# Fitting an antibody Fv to a Porphyromonas DUF2693 protein

An arginine on one strand of the target, a DUF2693 domain-containing protein from Porphyromonas, faces acidic and basic antibody side chains at once. Around it lie aromatic rings and a charged, flexible-looking loop. All structures and outcomes here come from computational prediction rather than measurement.

Target: MSKTNRIRLSEVMSKAWYLFRTYGTTFSNALKRAWAWFKLRTQMQAGVVEFWFTKSDGTQRQAFGTLRSDLIGEVKGGERKHYEHLQTYWDTEKQDFRCFKLINLAI

Starting Fv: VH: QVQLVQSGAEVKKPGASVKLSCKASGYNFTAGPVHWVRQAPGQSLEWLGWIAPLYNKTQYSQKFQDRVTITRDTSARTSYMELSSLRSGDTAVYFCARASLEPAHRAFYYWGKGTLVTVSS VL: DIQMTQSPDSLAVSLGERATINCKSSQSLLDDDTGLNDLAWYQQKPGQPPKVLIYWASTRLSGVPDRFSASGSGTDFTLTISSLQAADVAVYYCHQRLNKRSTFGQGTKVEIK

Predicted starting complex, target first:
């Protein structure tokens, strides 16, 4: 098993455990959501990605987001509070940084 | 360390224009909008507008849209704010500000020290 | 634009007593993407830029003393200083940036009685 595959699995498993403990969902569902998140984040690091998530009112939201550093720049310093239940992205339609809840990512 | 370094105080006559600068250091200048906010003596904070430096896209306050222009020079890591047709009511401290990326809470975490612009006859 | 109205305009509170500041928005500040309210509280002392105390209506920034707390949702928000100290004498602002356009409350000056 390559070092890259071990890092991917470790990161996904860590997120799955977090979602499982935080939301009281089944571990199977937590793992499914962690993989979906990992795939999305990886895609956003490469470019602008179309994705959907469930809003707090239960409706679906379409988003076009990116984490590609040459499009948004590399952010250094500043506040260091990380929220494991949220994914931040640059929203190309809204022209701002936004976030959504990982558990609400459409799969 | 993140810093927003602003240009020095200005004294202007009514009808003139002023162009202020805000230079970013300690972070990637293109990694989010730069906002401009002013505060007249003893008064509230007023948002003027923002620029997204990567896309060179702007949005202005409805109150100021006819008189304010926000620009940037990416290579200098600097945003500029120009206010035209100055009047005595434009006497204020002008700030530049930025939100934190992580988390994306949209509050202005980083502020320049402000530039005093005085408009007098 | 979303109007932000604070009350009171000024507040005199004895040392160690509770200070309460209210902020009302002309429309809901709920961000449907997250279920969080896009409301921040700032402290500003003379000659200084504003400093963030609280974001998402109730989340205290790291390093902000526990005596600062905030609550509210939708259109009604409150900042509370549970035991006022001399260092808390300042002007306090609420702020929203739910969409592209930012607005601030008019400010509340807090003084020692």
């Amino acid at each position: 098993m390559s070092k890259t595959n071990r890092i991917r699995l470790s990161e996904v498993m860590s997120k799955a455990w977090y979602l499982f403990r935080t939301y009281g969902t089944t571990f199977s569902n937590a793992l499914k959501r962690a993989w979906a998140w990992f795939k999305l984040r990886t895609q956003m690091q490469a470019g602008v990605v179309e994705f959907w998530f469930t809003k707090s009112d239960g409706t679906q939201r379409q988003a076009f987001g990116t984490l590609r550093s040459d499009l948004i720049g590399e952010v250094k310093g500043g506040e260091r509070k990380h929220y494991e239940h949220l994914q931040t992205y640059w929203d190309t339609e809204k022209q701002d940084f936004r976030c959504f809840k990982l558990i609400n990512l459409a799969i | 360390q993140v810093q927003l370094v602003q240009s020095g105080a200005e004294v202007k006559k009514p009808g003139a224009s002023v162009k202020l600068s805000c230079k970013a250091s300690g972070y990637n200048f293109t990694a989010g909008p730069v906002h401009w906010v002013r505060q007249a003596p003893g008064q509230s904070l007023e948002w003027l507008g923002w620029i997204a430096p990567l896309y060179n896209k702007t949005q202005y306050s409805q109150k100021f849209q006819d008189r304010v222009t926000i620009t940037r020079d990416t290579s200098a890591r600097t945003s500029y704010m120009e206010l035209s047709s100055l009047r005595s009511g434009d006497t204020a401290v002008y700030f530049c500000a930025r939100a934190s990326l992580e988390p994306a809470h949209r509050a202005f975490y980083y502020w320049g020290k402000g530039t005093l612009v005085t408009v007098s006859s | 634009d979303i109007q932000m109205t604070q009350s009171p305009d000024s507040l005199a509170v004895s040392l160690g007593e509770r200070a309460t500041i209210n902020c009302k928005s002309s429309q809901s500040l709920l961000d449907d993407d997250t279920g969080l309210n896009d409301l921040a509280w700032y402290q500003q002392k003379p000659g200084q830029p504003p400093k963030v105390l609280i974001y998402w209506a109730s989340t205290r920034l790291s390093g902000v003393p526990d005596r600062f707390s905030a609550s509210g949702s939708g259109t009604d928000f409150t900042l509370t200083i549970s035991s006022l100290q001399a260092a808390d004498v300042a002007v306090y602002y609420c702020h929203q940036r739910l969409n592209k356009r930012s607005t601030f409350g008019q400010g509340t000056k807090v003084e020692i009685k």

Numbering runs sequentially along each chain. Antibody residues carry VH or VL, and unprefixed residues are the target's. Each variant is compared with the parent, the best design so far.

## The I72–E79 stretch

Q: VH A31, in CDR-H1, rests against I72, and VL L98, in CDR-L3, grazes R98. What does VH A31S + VL L98Y do to predicted affinity?

A: It leaves it about unchanged, so the parent stays. The serine keeps the packing and hydrogen-bonds to the I72 backbone, while the tyrosine finds no lasting partner. The new bond may only replace one to water.

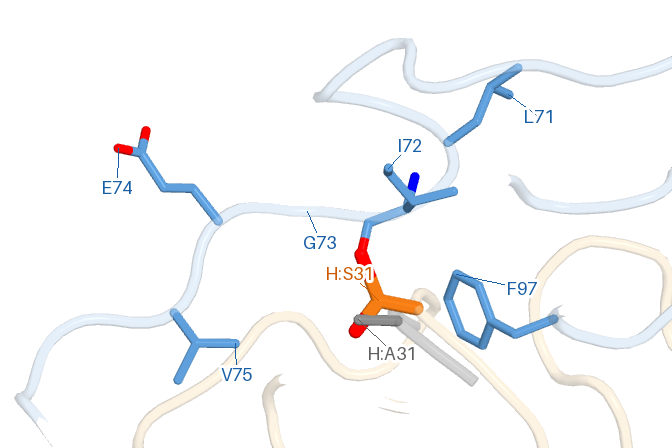
VH A31S near target I72 and G73, with the old side chain gray, the new one orange and target residues blue. Here and below, any dashes link polar atoms that lie close in one sampled model; some don't hold up in repeat predictions, and the text doesn't count them.

Q: VH Y110, in CDR-H3, brushes G77 and G78. Where does the VH Y110W variant stand in predicted binding?

A: Roughly level with the parent, which is retained. The tryptophan lies against G78, but a glycine probably offers a larger ring little to grip.

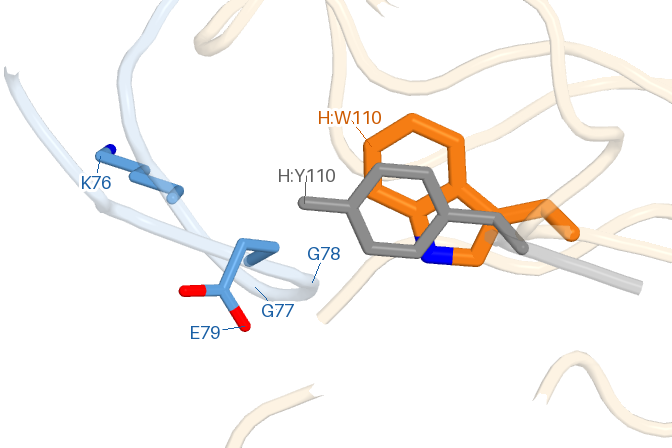
VH Y110W beside target G77 and G78.

Q: VH E102, in CDR-H3, hydrogen-bonds to H82. What happens to predicted binding in the VH E102D variant?

A: It goes up, and this becomes the parent. The aspartate meets K76 and bonds to the E79 backbone. VH P103 shifts from K81 and Y83 to T88, and VH R106 pairs with D96. The shorter acid seems to reseat the loop while keeping its charge.

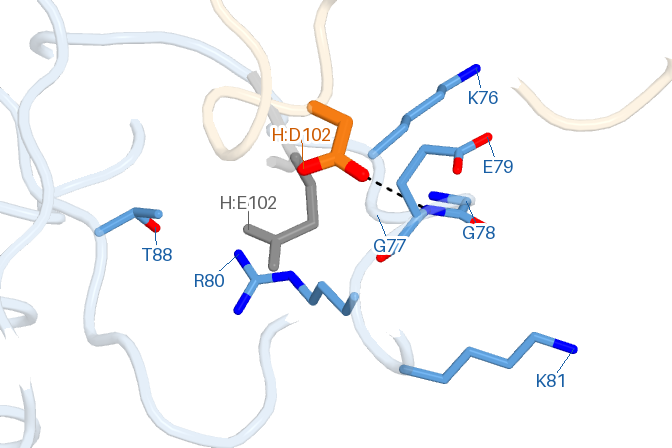
VH E102D among target K76, E79 and R80.

## CDR-H3 and the light-chain loops

Q: VH D102 touches K76 and the E79 backbone. VL D33, in CDR-L1, sits against F53 and forms salt bridges with R61 and R98. What does VH D102N + VL D33S do to predicted affinity?

A: It lowers it sharply, and the parent stands. The complex cannot be modelled reliably, so new contacts are unknown. Removing negative charge opposite a basic surface is a plausible cause, though neither edit can be singled out.

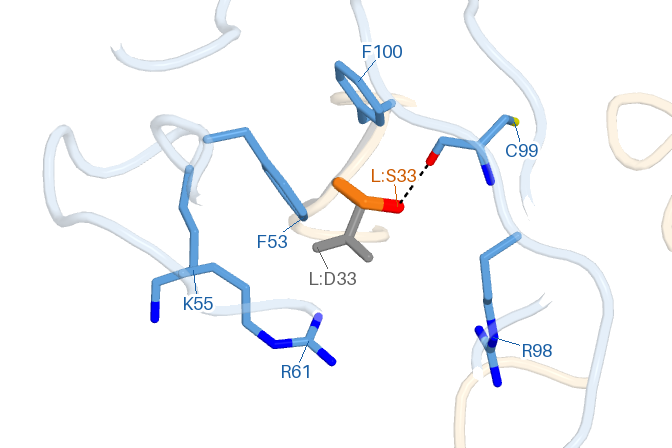
VL D33S with target F53, R61 and R98.

Q: VH D102 bonds to the backbone of E79, a residue that VL L61 in CDR-L2 also leans on. Where does VH D102E + VL L61I stand in predicted binding?

A: Behind the parent. The glutamate returns to H82 and makes a backbone bond with K81, while the isoleucine loses steady contact. The VH R106–D96 and VL Y55–E79 bonds disappear. Undoing the earlier shortening probably contributes, but the isoleucine may too.

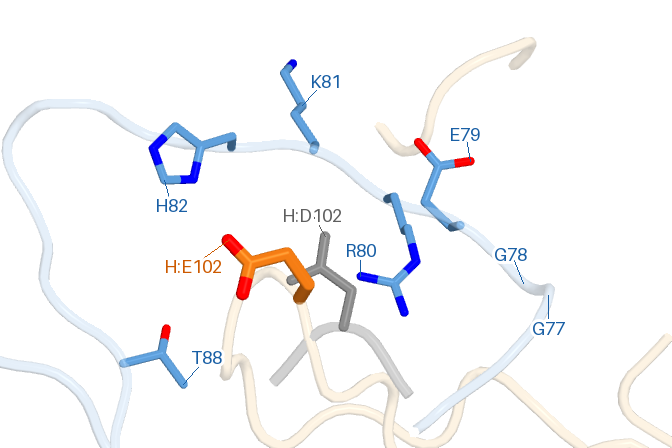
VH D102E near target E79, K81 and H82.

Q: VL L36, in CDR-L1, touches Y83. VL T59, in CDR-L2, contacts H82 and Y83 and hydrogen-bonds to the latter. What happens to predicted binding with VL L36V + VL T59Y?

A: It goes down, so both edits are dropped. Neither new residue holds the target, and VL Y55 and VL L61 let go of E79. Valine may be too short here, or tyrosine too bulky.

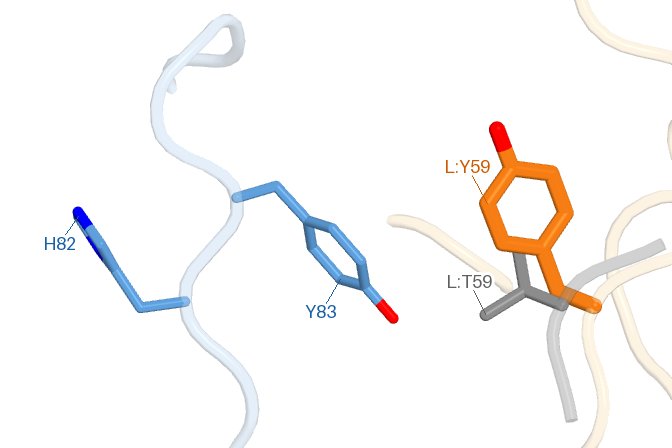
VL T59Y beside target H82 and Y83.

## CDR-H2 and CDR-L1

Q: VH Y55, in CDR-H2, lies against Q95. What does VH Y55F do to predicted affinity?

A: It lowers it greatly, and the parent stays. The phenylalanine keeps Q95 and reaches W90, but VH P33 leaves W90 and VL Y55 leaves E79. The missing hydroxyl had no evident bond to the target, so local contacts do not explain a drop this large.

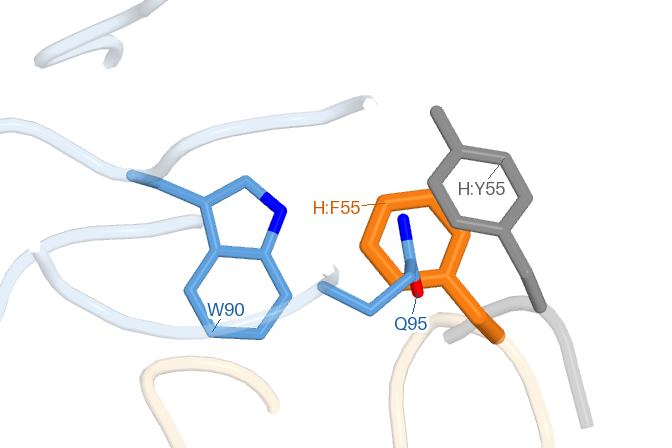
VH Y55F with target W90 and Q95.

Q: VL D33 sits between F53, R61 and R98. Where does the VL D33E variant stand in predicted binding?

A: Far behind the parent. The salt bridges survive, and VL D32 gains one with K55, yet VL Y55, VL L61 and VL S62 all lose contacts with E79. The longer acid may keep its partners only by displacing the light chain.

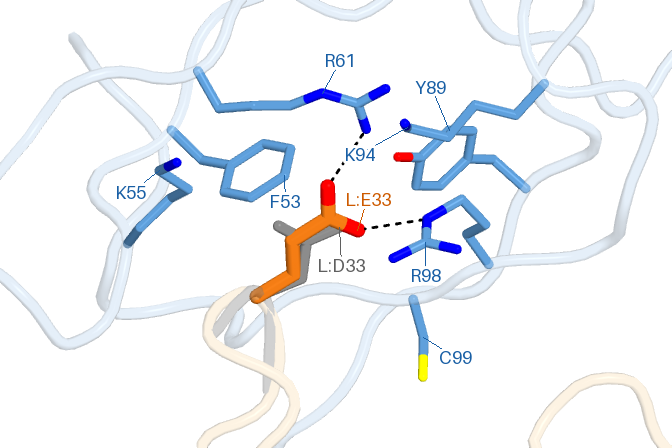
VL D33E facing target F53, R61 and R98.

Q: VH L101, in CDR-H3, now only skims V75, while VL D33 pairs with R61 and R98. What happens to predicted binding with VH L101I + VL D33S?

A: It falls steeply, leaving the parent in place. No dependable bound arrangement emerges. Both variants containing VL D33S behave this way, which suggests that the lost salt bridges matter, although that edit is never tested alone.

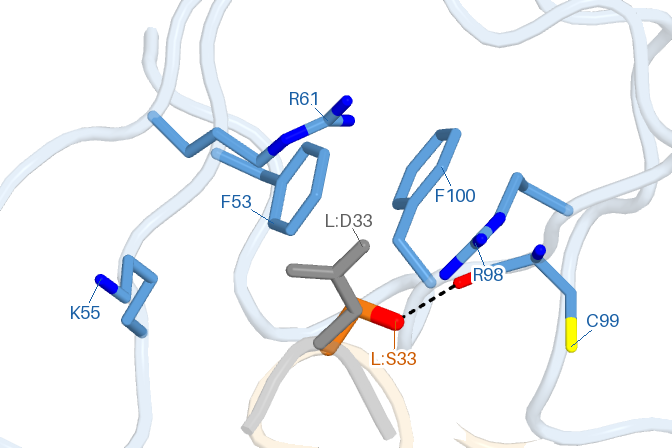
VL D33S near target F53, K55, R61 and R98.

Q: VH Y55 contacts Q95, and VL T34, in CDR-L1, touches L86 and C99. What does VH Y55F + VL T34S do to predicted affinity?

A: It raises it, and both edits enter the parent. The phenylalanine stays on Q95, the serine keeps only C99, and VH A104 reaches E79. Since VH Y55F alone scores poorly, the serine makes the difference in this pairing. Losing a methyl group may ease the fit, but the contacts hardly explain the reversal.

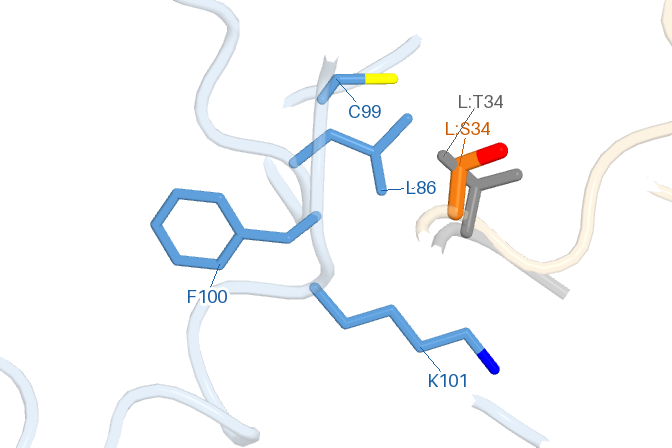
VL T34S beside target L86 and C99.

## The F97 patch and its surroundings

Q: VH L101 just reaches E74 and V75. VL D32, in CDR-L1, touches K55, bonds to S56 through backbone atoms and sits near the like-charged D57. Where does VH L101W + VL D32E stand in predicted binding?

A: Ahead of the parent, which it replaces. The tryptophan spreads across L67, I72, V75, T88 and F97. The glutamate preserves the S56 bonds and adds one to the D57 backbone, with the like charges still close. Covering a largely hydrophobic patch is an attractive explanation, but either edit could contribute.

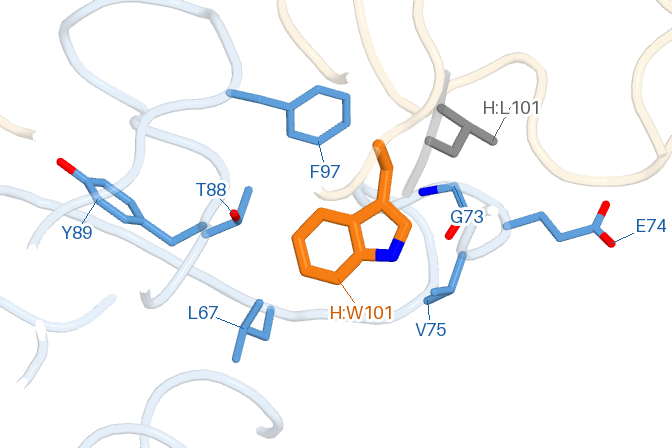
VH L101W among target L67, V75, T88 and F97.

Q: VH N28, in CDR-H1, grazes I72 and G73. VH D102 now forms a salt bridge with R80 and a hydrogen bond with T88. What happens to predicted binding with VH N28L + VH D102E?

A: It stays about the same, and the parent is kept. The leucine settles against D70, L71 and G73, while the glutamate only brushes the G77–R80 stretch. Gain and loss may cancel, or this parent may simply tolerate both edits.

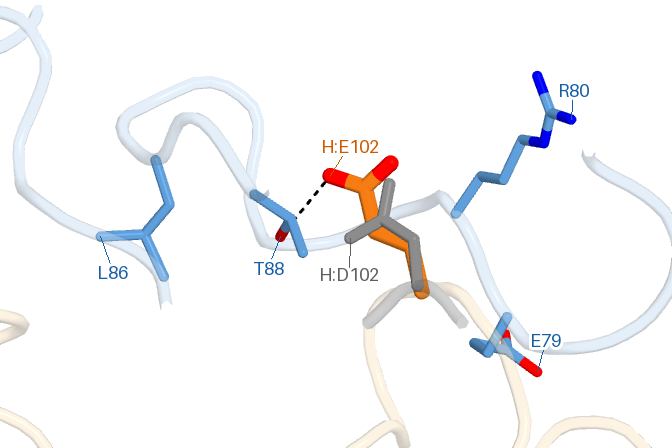
VH D102E near target E79, R80 and T88.

Q: VL R97, in CDR-L3, makes a salt bridge with D96. What does VL R97W do to predicted affinity?

A: It lowers it, so the arginine stays. The tryptophan has no stable contact, and VH W101 slips off L67 and T88. A neutral ring cannot replace the charge pair, which probably helps position the neighboring loops.

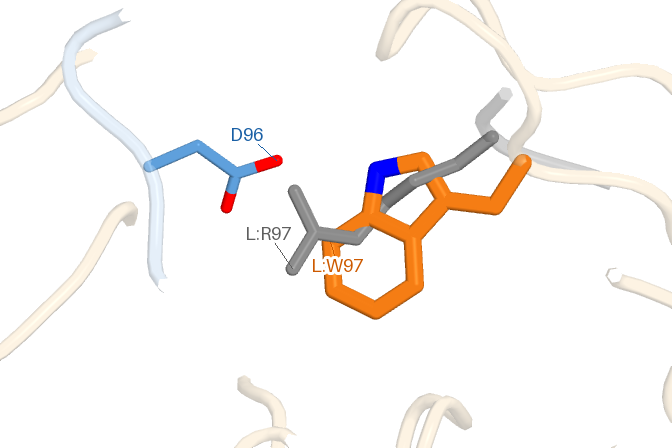
VL R97W opposite target D96.

Q: VH P103, in CDR-H3, nestles against E79, R80 and Y83. Where does the VH P103F variant stand in predicted binding?

A: Behind the parent, and it is set aside. The phenylalanine makes only glancing contact with E79 and Y83, VH W101 loses T88, and VL Y55 loses E79. Proline's compact, rigid ring likely holds the loop in a shape that fits.

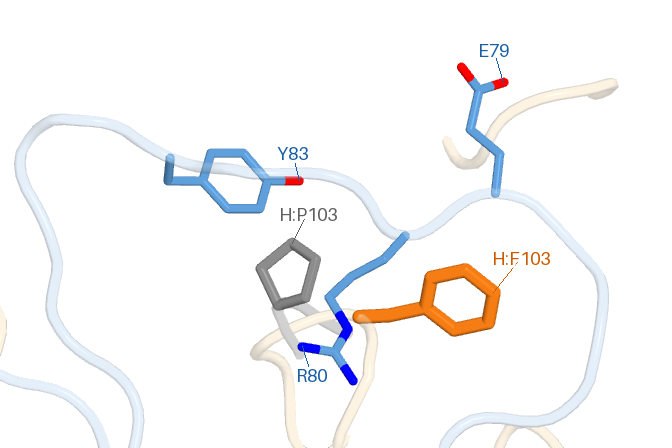
VH P103F with target E79, R80 and Y83.

Q: VH G32, in CDR-H1, lightly touches W90 and F97. VL S62, in CDR-L2, hydrogen-bonds to E79 through both backbone and side chain. What happens to predicted binding with VH G32K + VL S62K?

A: It goes down, and the parent remains. VH K32 only skims I72 and G73. VL K62 touches E79 without forming a salt bridge, while VL Y55 loses E79 and VH F55 loses Q95. Either long side chain could be disturbing a close fit.

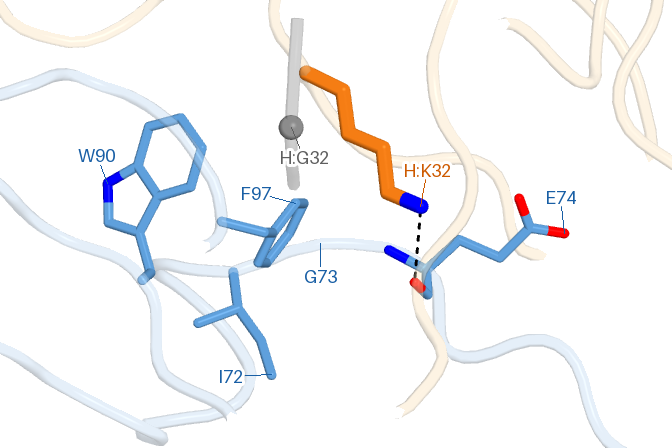
VH G32K near target I72, G73, W90 and F97.

## The whole interface

The best design carries VH Y55F + VH L101W + VH E102D + VL D32E + VL T34S. It is predicted to bind far better than the start, with a confidently modelled interface.

Final Fv: VH: QVQLVQSGAEVKKPGASVKLSCKASGYNFTAGPVHWVRQAPGQSLEWLGWIAPLFNKTQYSQKFQDRVTITRDTSARTSYMELSSLRSGDTAVYFCARASWDPAHRAFYYWGKGTLVTVSS VL: DIQMTQSPDSLAVSLGERATINCKSSQSLLDEDSGLNDLAWYQQKPGQPPKVLIYWASTRLSGVPDRFSASGSGTDFTLTISSLQAADVAVYYCHQRLNKRSTFGQGTKVEIK

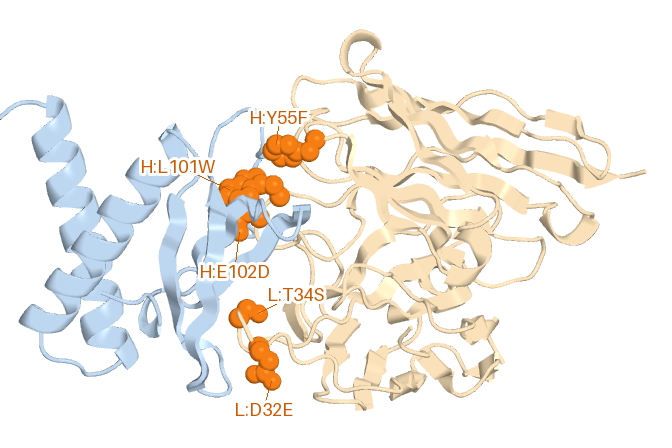
The final complex, with the target pale blue, the binder pale orange and side chains that differ from the start as orange spheres.

Against R61 and R98, the predictions favor a short acid at VL 33, supported by VL D31. They favor arginine at VL 97 opposite D96, and compact serine at VL 34 alongside phenylalanine at VH 55. In CDR-H3, the preferred combination is tryptophan at VH 101 over the hydrophobic patch, aspartate at VH 102 by R80 and T88, and proline at VH 103.

Around E79 and Y83, the predictions favor keeping VL L36, VL Y55, VL T59, VL L61 and VL S62. Every variant that breaks the VL Y55–E79 hydrogen bond has weaker predicted binding, though this may be a symptom of a shifted fit. The changes to avoid are neutralizing or lengthening VL D33, replacing VL R97 or VH P103 with a bulky aromatic, and making VH Y55F on its own.